# Redesigning a nanobody against a bacterial 8-oxo-dGTP diphosphatase

The target is 8-oxo-dGTP diphosphatase from Bacillaceae, and the binder is a nanobody. Residues are numbered sequentially along each chain.

Target sequence: MYSQTLCFLMKEDKLLMLNRNRAPGRGLWNGVGGKMEEEEDRTQCVIREVEEETGITIDPSEFIYKGIVEWEVEEKYADGMYIYFVCLPDDFHYPTPLKVDEGILEWKRKSWLLEERNPGVGGMIPYYLPNVLQEPSVIRHKFIVHNEQVTRYEYFKMEEQLYKRDQ

Starting nanobody: QVQLVESGGGLVQAGGSLRLSCAASGSIDNIALMGWYRQAPGKQREVVATSYENGDNYYADSVKGRFTISRDNDKNTVDLQMNNLKPEDTADYYCRAILVDPDVPIESYWGQGTQVTVSS

Predicted starting complex, target first:
């Protein structure tokens, strides 16, 4: 079981991103998400975190499960998060920038987020975000981190039976 | 911005006890791991004990049964209760925190250290 969920909400050619005001990742643009609570499953968590951080209530059926990002740090610590995607209606009204308790929300163009060596995002997003946006399969993304840098990245298509069981 | 402050070191006779404490401060969302490491003169820094956010604890073989790590996730503190201390436990003891965010590989922080001296 992984400890977190992360969700990317898209409208047209933009993603709703959160520039976080707390460590780790302070000052970088990320999806919305957070830690799972006791007795909460990953679907309950992603719905709650999106509403808490953005004020947006989304029907559970609109969340598209995209898989997992997992990391192993310094050969000893391993964890991960469940990744979700939501495609919002083109006429969805949500003005930004918007200050929230967790930082600043802002619509960011996909093209900007996907730019090579974008300094506004962390070191893992450039590896997995293209698959979240484009790949129809559920993907397992694996990272090896040493000396605070990604030293290895692999990804694998997940079998439907496996991720339904992991819910 | 994130800072770790240790306390509780000192001089103690063999067989005695000490309790080390470490507090993490700053604008912190989550800490994946807090732990204690030590470095004796002329030796490399080594892990003593670690405590993960999920409540799992790990100990070096040399301290199992004598040392107990405890963590308070609400206060972002980690303590190390050291019992039946031996002269070979003499070292500088360092607190470490590892913060993990999928957007940033990791952020690792160290305290300044606290000296433990165990006399025979």
């Amino acid at each position: 079981m992984y400890s977190q969920t992360l969700c990317f909400l898209m409208k047209e050619d933009k993603l709703l991103m959160l520039n976080r005001n707390r460590a780790p990742g302070r000052g970088l643009w990320n999806g919305v998400g957070g830690k799972m609570e006791e007795e909460e499953d990953r679907t309950q968590c992603v719905i709650r975190e999106v509403e808490e951080e953005t004020g947006i209530t989304i029907d559970p059926s609109e969340f598209i499960y995209k898989g997992i990002v997992e990391w192993e740090v310094e050969e000893k610590y391993a964890d991960g998060m469940y990744i979700y995607f939501v495609c919002l209606p083109d006429d969805f009204h949500y003005p930004t920038p918007l200050k929230v308790d967790e930082g600043i929300l802002e619509w960011k163009r996909k093209s900007w987020l996907l730019e090579e060596r974008n300094p506004g995002v962390g070191g893992m997003i450039p590896y997995y975000l293209p698959n979240v946006l484009q790949e129809p399969s559920v993907i397992r993304h694996k990272f090896i981190v040493h000396n605070e840098q990604v030293t290895r990245y692999e990804y694998f298509k997940m079998e439907e039976q496996l991720y339904k069981r992991d819910q | 911005q994130v800072q770790l402050v240790e306390s509780g070191g000192g001089l103690v006779q063999a067989g005695g006890s000490l309790r080390l404490s470490c507090a993490a401060s700053g604008s912190i969302d989550n800490i994946a791991l807090m732990g204690w490491y030590r470095q004796a003169p002329g030796k490399q820094r080594e892990v003593v004990a670690t405590s993960y956010e999920n409540g799992d604890n790990y100990y070096a073989d040399s301290v199992k049964g004598r040392f107990t790590i405890s963590r308070d996730n609400d206060k972002n503190t980690v303590d190390l209760q050291m019992n039946n201390l031996k002269p070979e436990d003499t070292a500088d003891y360092y607190c470490r925190a590892i913060l993990v965010d999928p957007d940033v590989p990791i952020e690792s922080y160290w305290g300044q250290g606290t000296q433990v001296t165990v006399s025979s």

Every structure and outcome described here was computed, not measured.

## 1. p.Ile28Tyr/Asp29Thr/Val100Phe/Asp103Tyr

This mutant combined two replacements in CDR1 (28 and 29) with two in CDR3 (100 and 103). It underperformed the reference, the starting nanobody, in silico. In the reference, the backbones of Ile28 and Asp29 hydrogen-bonded to the target's Arg22 and Ala23, Val100 lay against Trp71 and Tyr77, and Asp103 hydrogen-bonded to Asn30. The mutant's model gave no reliable placement at the interface, so its new contacts can't be read. Tyr103 is much bulkier than Asp and may have crowded its site, but the four effects can't be separated. The reference was kept.

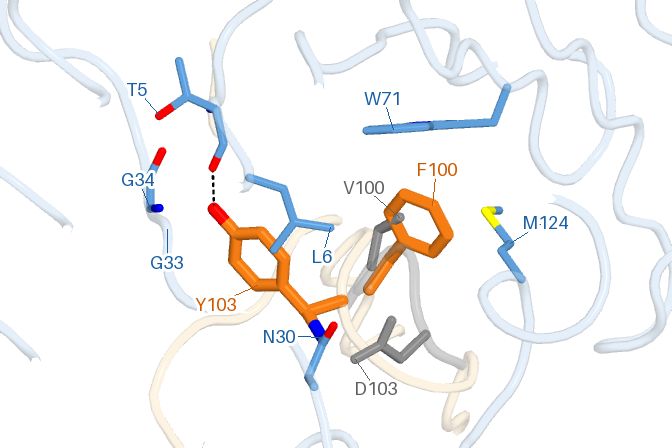
Close-up of p.Val100Phe and p.Asp103Tyr, with the old side chains in gray, the new ones in orange and target residues including Asn30, Trp71 and Met124 in blue. Only one of the repeated predictions is pictured each time, with dashes for its possible hydrogen bonds; some don't hold up in repeat predictions, and the text doesn't count them.

## 2. p.Ser27Phe/Pro105Lys

One replacement fell in CDR1 and the other late in CDR3. The predicted effect was close to nil, and the reference stayed in place. Phe27 kept the backbone hydrogen bond to the target's Ala23 and lay against Arg26 as well as Arg22. Pro105 had rested on Val145, Glu148 and Gln149, whereas Lys105 rested on Leu28 instead. The modest gain at 27 may have offset the contacts given up at 105.

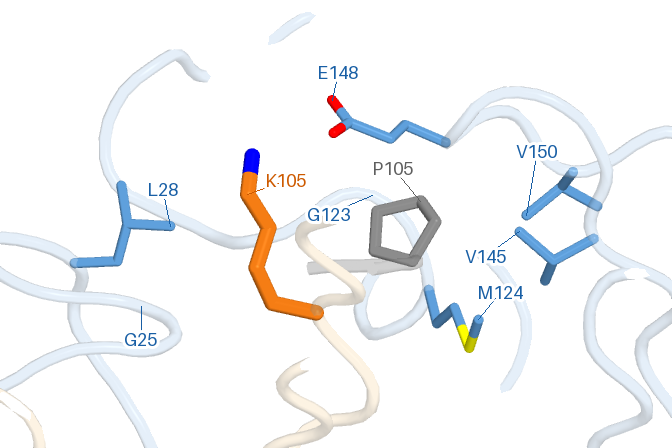
Close-up of p.Pro105Lys, with target residues Leu28, Val145 and Glu148.

## 3. p.Asp101Phe

This single replacement in CDR3 exchanged a small acid for a large aromatic. It was predicted to be harmless, neither better nor worse than the reference, and was not carried forward. Asp101 had touched the target's Pro24, and Phe101 covered both Pro24 and Arg20. Elsewhere, the binder's Asp29 formed a salt bridge with Arg20, Pro102 gained a backbone hydrogen bond to Asn30, and Asp103 gained one to Tyr128. The contacts don't explain why these additions brought no predicted gain.

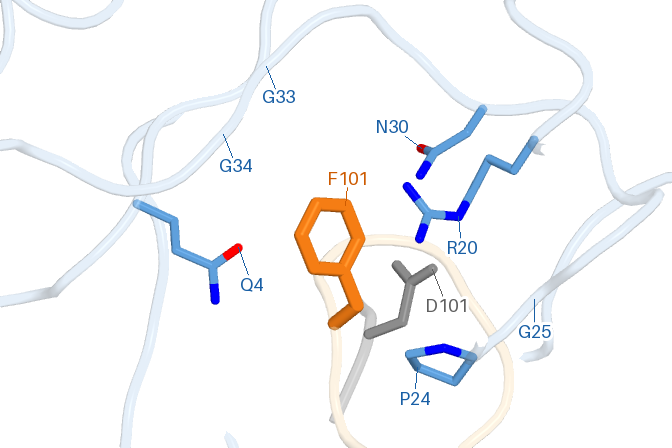
Close-up of p.Asp101Phe, with target residues Arg20, Pro24 and Asn30.

## 4. p.Ile28Phe

Position 28, in CDR1, went from a branched aliphatic side chain to an aromatic one. In silico the mutant drew level with the reference, which was retained. The backbone hydrogen bond to the target's Arg22 survived, as a side-chain replacement often allows, and Phe28 added contact with Ala23. Pro105 also picked up Gly123, while Ser27 no longer rested on Arg22. These small exchanges probably cancelled out.

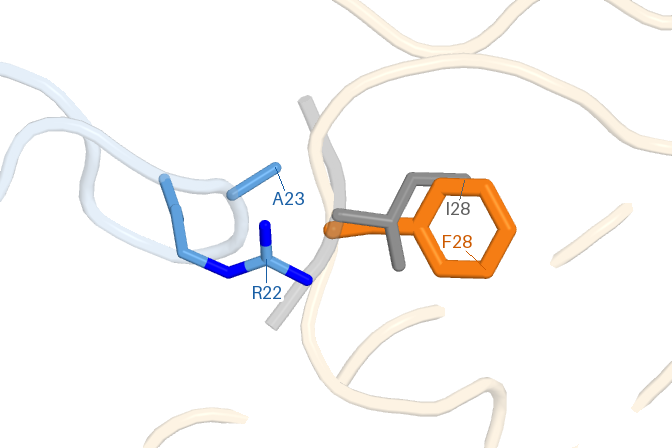
Close-up of p.Ile28Phe, with target residues Arg22 and Ala23.

## 5. p.Arg96Tyr

Here a positive charge at the start of CDR3 gave way to a neutral aromatic. The predicted effect was negligible, so the reference did not change. Arg96 had made only marginal contact with the target's Glu74, and Tyr96 made no lasting contact at all. The binder's Tyr52, meanwhile, gained a hydrogen bond to the backbone of Lys76. Since Arg96 was contributing little in this reference, there was probably little to lose.

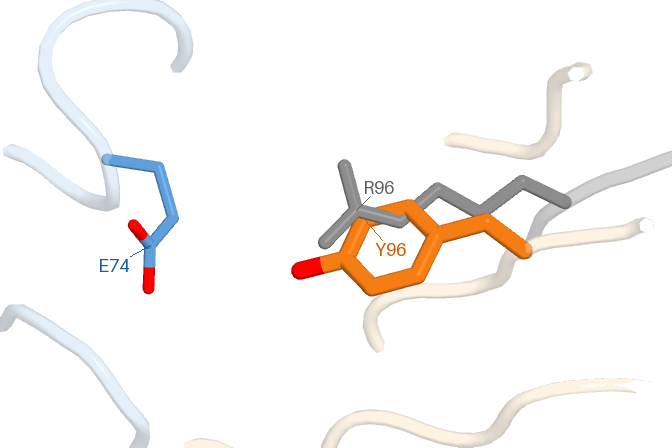
Close-up of p.Arg96Tyr, with target residue Glu74.

## 6. p.Leu99Tyr/Pro105Leu/Ile106Asn/Glu107Tyr

All four replacements lay in CDR3. The mutant was predicted to be harmful, and the reference was kept. Leu99 had covered the target's Ala23 and Pro24, Pro105 and Ile106 had rested on Val145 and Glu148, and Glu107 had hydrogen-bonded to the backbone of Gly25. None of these contacts could be traced in the mutant, whose modelled interface was not trustworthy. Asn106 put a polar side chain where Ile had met Val73 and Val145, a likely mismatch, though any of the other three may share the blame.

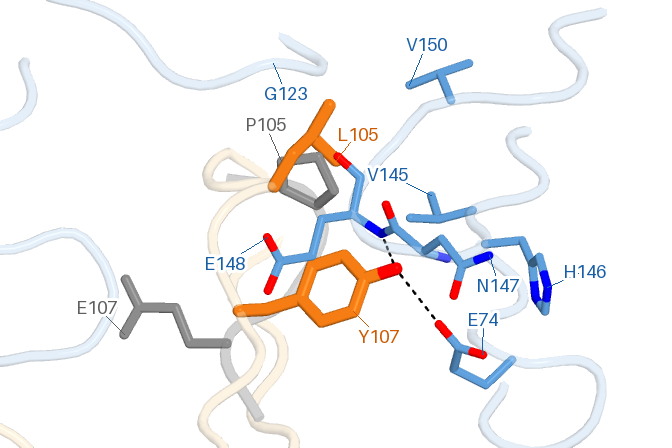
Close-up of p.Pro105Leu and p.Glu107Tyr, with target residues Glu74, Val145 and Glu148.

## 7. p.Ser27Thr/Ile28Tyr/Arg96Tyr/Asp101Tyr

Two CDR1 and two CDR3 positions changed together, three of them to tyrosine. A predicted loss followed, and the reference stood. The contacts at stake were the backbone hydrogen bonds of Ser27 and Ile28 to the target's Ala23 and Arg22, Asp101 against Pro24, and the faint touch of Arg96 on Glu74. The model was too uncertain to show what replaced them. Tyr96 had been harmless alone, so the trouble more likely came from the other replacements or from the combination.

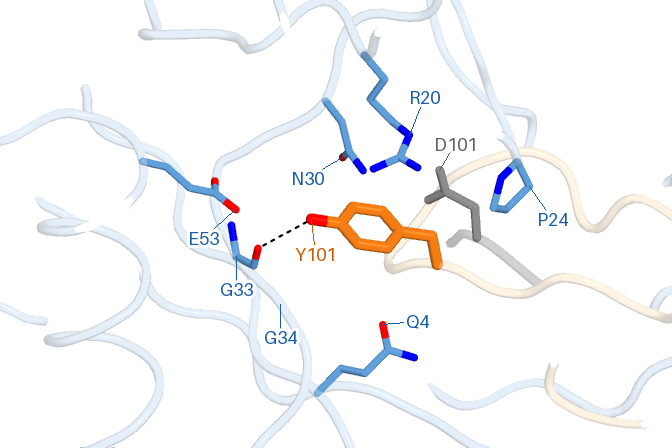
Close-up of p.Asp101Tyr, with target residues Arg20, Pro24 and Asn30.

## 8. p.Asp29Asn/Leu99Tyr/Asp101Thr/Pro102Leu

This mutant removed two acids, one in CDR1 and one in CDR3, and altered two hydrophobic CDR3 residues. It was expected to hurt binding, and nothing was carried forward. In the reference, Asp29 and Asp101 sat against the target's Arg22 and Pro24, Leu99 against Ala23 and Pro24, and Pro102 against Trp71 and Met81. No dependable interface was modelled for the mutant. Losing the negative charge of Asp29 beside Arg22 may have contributed, but no single replacement can be blamed.

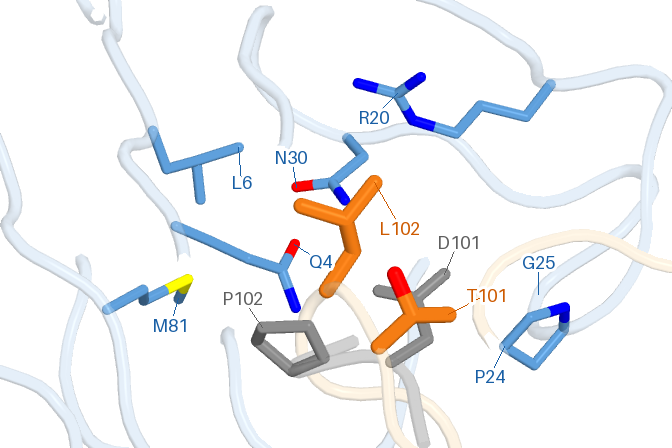
Close-up of p.Asp101Thr and p.Pro102Leu, with the mutant laid onto the earlier design's position near target residues Arg20, Pro24 and Met81.

## 9. p.Ser27Thr/Asn30Lys/Asp103Glu/Glu107Tyr

Positions 27 and 30 are in CDR1, and 103 and 107 in CDR3. The mutant underperformed in silico, leaving the reference unchanged. Asn30 had hydrogen-bonded to the target's Lys35, Asp103 to Asn30, and Glu107 to the backbone of Gly25, while Ser27 had paired with Ala23 through its backbone. The new arrangement could not be modelled with confidence. Lys30 would bring a second positive charge up to Lys35, a plausible source of repulsion, although the other three changes remain suspects.

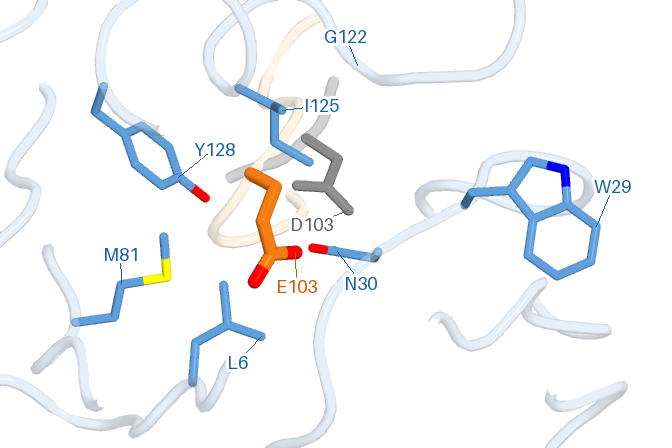
Close-up of p.Asp103Glu, with target residues Asn30, Ile125 and Tyr128.

## 10. p.Ile28Phe/Ile98Leu/Val100Met/Asp103Gly

This mutant paired the Phe28 already seen alone with three CDR3 replacements. It outperformed the reference in silico, and all four were carried forward. Met100 kept Trp71 of the target and exchanged Tyr77 for Val73, which Leu98 also grazed. Gly103 gave up the side-chain contacts with Asn30 and Ile125 but kept a backbone hydrogen bond, now to Gly122. Both Asp29 and Asp101 formed salt bridges with Arg20. Phe28 had been neutral alone, so the predicted gain probably came from the CDR3 changes, perhaps because small Gly103 let the loop settle closer.

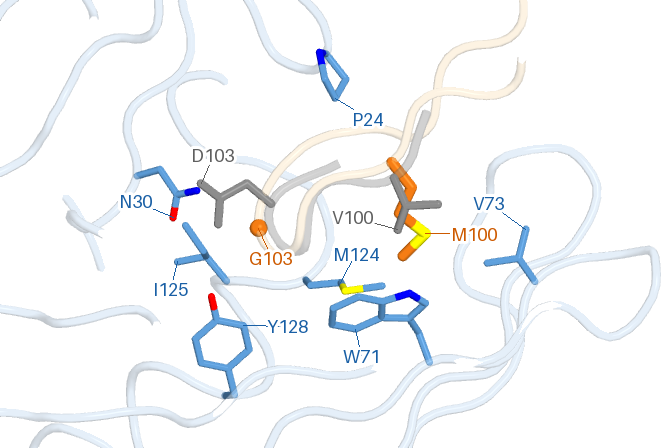
Close-up of p.Val100Met and p.Asp103Gly, with target residues Asn30, Trp71 and Val73.

## 11. p.Asn54Asp

This CDR2 replacement changed little in size but added a negative charge. The predicted effect was negative, and the new reference was kept. Asn54 had no lasting contact with the target at this stage, and the mutant's interface was not modelled reliably. The contacts therefore don't explain the loss.

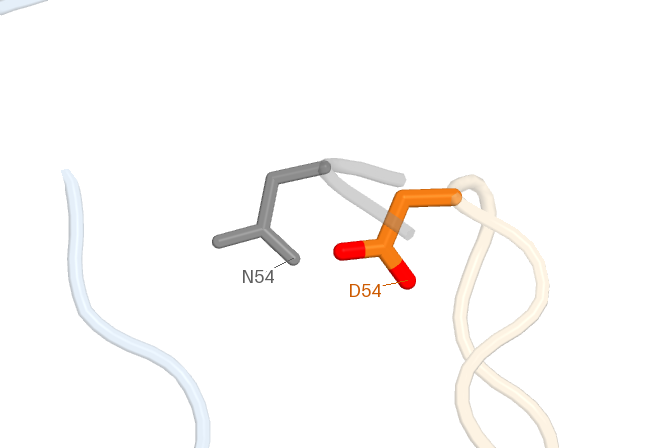
Close-up of p.Asn54Asp, with no target residue near enough to be drawn.

## 12. p.Tyr52Ser/Ser108Thr

A large aromatic in CDR2 became a small polar residue, and a serine at the end of CDR3 gained a methyl group. The pair was predicted to be helpful, and both replacements entered the reference. Ser52 still touched the target's Tyr77, as Tyr52 had. Thr108 kept the hydrogen bonds that Ser108 had made to Glu148 through both backbone and side chain. With contacts so alike, the source of the predicted gain is unclear, and the two changes were never separated.

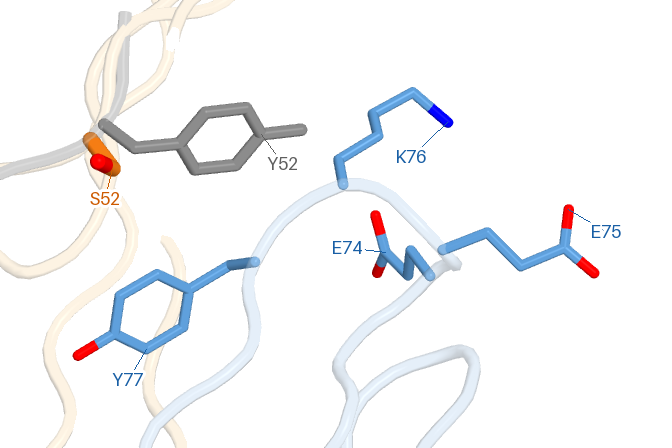
Close-up of p.Tyr52Ser, with target residues Glu74, Lys76 and Tyr77.

## 13. p.Pro102Leu

This single replacement sat in the middle of CDR3. It outperformed the reference in silico by a large margin and was carried forward. Pro102 had rested on the target's Gln4, Leu6 and Met81, with a backbone hydrogen bond to Asn30. Leu102 kept all of that, reached Gly33 and Gly34, and added a backbone hydrogen bond to Gln4. Nearby, the binder's Asn30 hydrogen-bonded to Lys35, and Asp101 hydrogen-bonded to Gln4 and lay against Arg20. The larger, flexible hydrophobic side chain probably filled this pocket better. Leu102 had also featured in a losing mutant, but there it came with three other changes and an earlier reference.

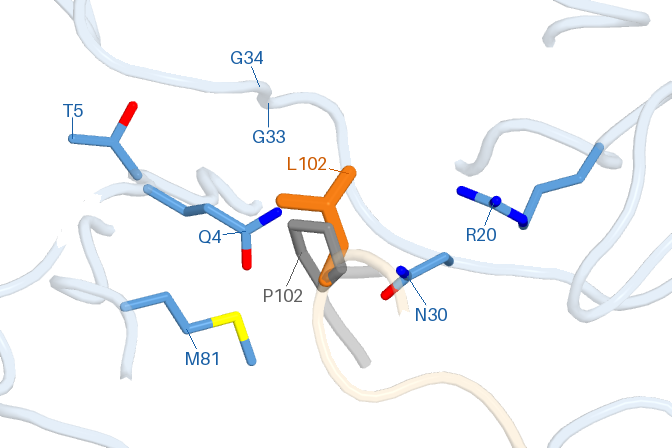
Close-up of p.Pro102Leu, with target residues Gln4, Gly33, Gly34 and Met81.

## 14. p.Ser52Lys/Asn54Asp/Gly103His/Ile106Leu

Two CDR2 and two CDR3 positions changed at once. A large predicted loss resulted, and the reference held. Ser52 had touched the target's Tyr77, the Asn54 side chain had hydrogen-bonded to the backbone of Ala78, Gly103 had paired with Met124 through its backbone, and Ile106 had covered Val73 and Val145. No credible interface was modelled for the mutant. Asp54 had already looked unfavorable alone, and bulky His103 may have clashed where glycine fitted, but their shares are unknown.

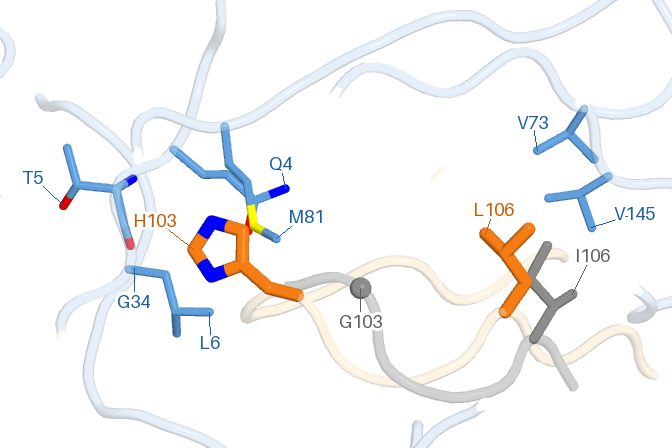
Close-up of p.Gly103His and p.Ile106Leu, with target residues Leu6, Val73 and Val145.

## 15. p.Phe28Ile

This replacement returned CDR1 position 28 to its original isoleucine. It was predicted to be neither helpful nor harmful, and Phe28 stayed in the reference. Ile28 kept the backbone hydrogen bond to the target's Arg22 but lost contact with Ala23, while Ser27 gained a hydrogen bond to Arg22. As before, the two hydrophobic side chains seemed interchangeable here.

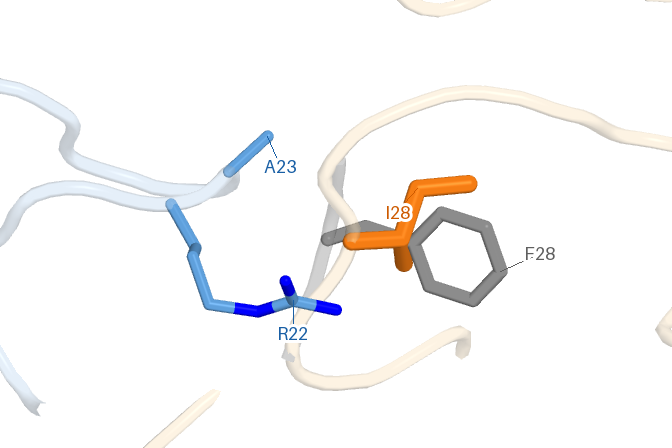
Close-up of p.Phe28Ile, with target residues Arg22 and Ala23.

## 16. p.Ile106Val

Near the end of CDR3, isoleucine was shortened by one carbon. The mutant matched the reference in silico, and Ile106 was retained. Ile106 had covered the target's Val73, Val145 and Glu148, whereas Val106 held only Glu148. The smaller side chain probably reached less far, yet the predicted cost was negligible.

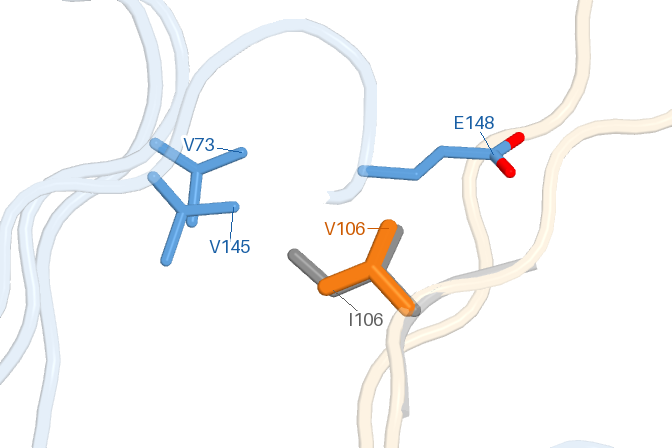
Close-up of p.Ile106Val, with target residues Val73, Val145 and Glu148.

## 17. p.Asn30Tyr/Pro105Leu

One replacement was in CDR1 and the other in CDR3. The mutant was expected to hurt binding badly, and the reference was kept. Asn30 had hydrogen-bonded to the target's Lys35. Tyr30 lay against Lys35 and hydrogen-bonded to Gln4 instead. Leu105 kept Gly123 but lost Leu28 and Gly122. Farther off, the binder's Asp29 lost its salt bridge with Arg20, and Glu53 lost its contacts with Tyr77. Bulky Tyr30 may have pushed these neighbors out of place, though the part played by Leu105 is unresolved.

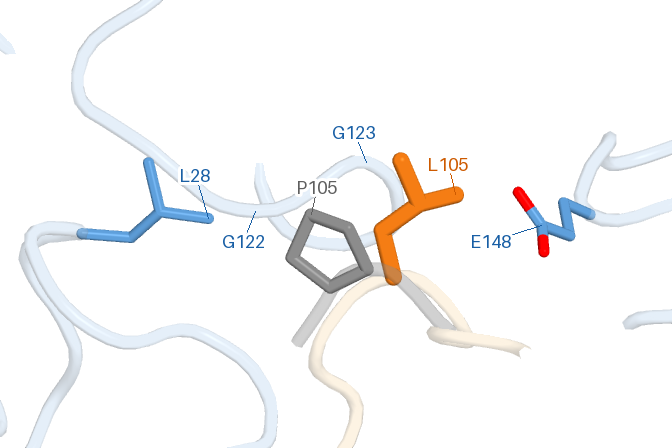
Close-up of p.Pro105Leu, with target residues Leu28, Gly122, Gly123 and Glu148.

## The final design

The best design overall was the mutant that introduced Leu102. Relative to the starting nanobody it carries Phe28, Ser52, Leu98, Met100, Leu102, Gly103 and Thr108, and it is predicted to be far better.

Final nanobody: QVQLVESGGGLVQAGGSLRLSCAASGSFDNIALMGWYRQAPGKQREVVATSSENGDNYYADSVKGRFTISRDNDKNTVDLQMNNLKPEDTADYYCRALLMDLGVPIETYWGQGTQVTVSS

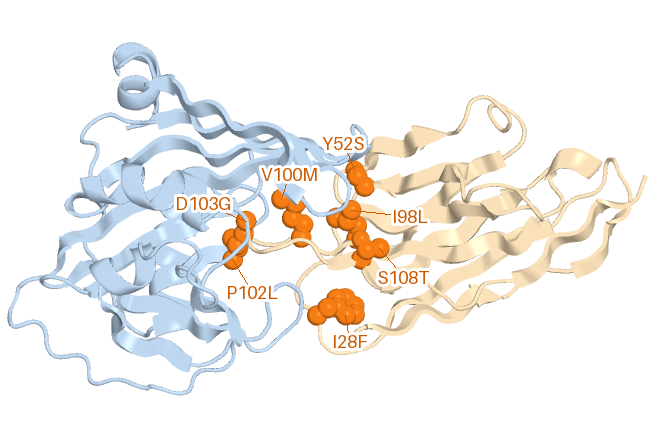
The whole final complex, with the target in pale blue, the nanobody in pale orange and the side chains that differ from the start as orange spheres.

## What this target wants from a binder

The predictions favor a hydrophobic center in CDR3, flanked by acids. Position 102 matters most: leucine there, facing the target's Leu6, Met81 and the Gly33–Gly34 stretch, gave the only large gain, and it did so alone. Around it, the final model uses Leu98 and Met100 against Val73 and Trp71, and Leu99 against Ala23 and Pro24. Position 106 suits isoleucine or valine, while asparagine and leucine appeared only in losing combinations.

The target's basic residues favor acidic partners: Asp29 and Asp101 for Arg20, and Glu53 for Lys35. Phe101 was tolerated in the starting design, so that acid is useful rather than proven essential. Asn30 also serves Lys35, and both lysine and tyrosine there came with predicted losses, always alongside other changes.

Position 103 seems to want something small. Glycine arrived with a gain, and tyrosine, glutamate and histidine with losses, but none was tested alone. Position 28 accepts isoleucine or phenylalanine equally.

What the predictions advise against most clearly is aspartate at 54, which was harmful alone. The evidence is weaker against tyrosine at 99 or 107, which appeared only in losing combinations. Many changes made at once often cost the model its confident interface, and then the cause could not be found.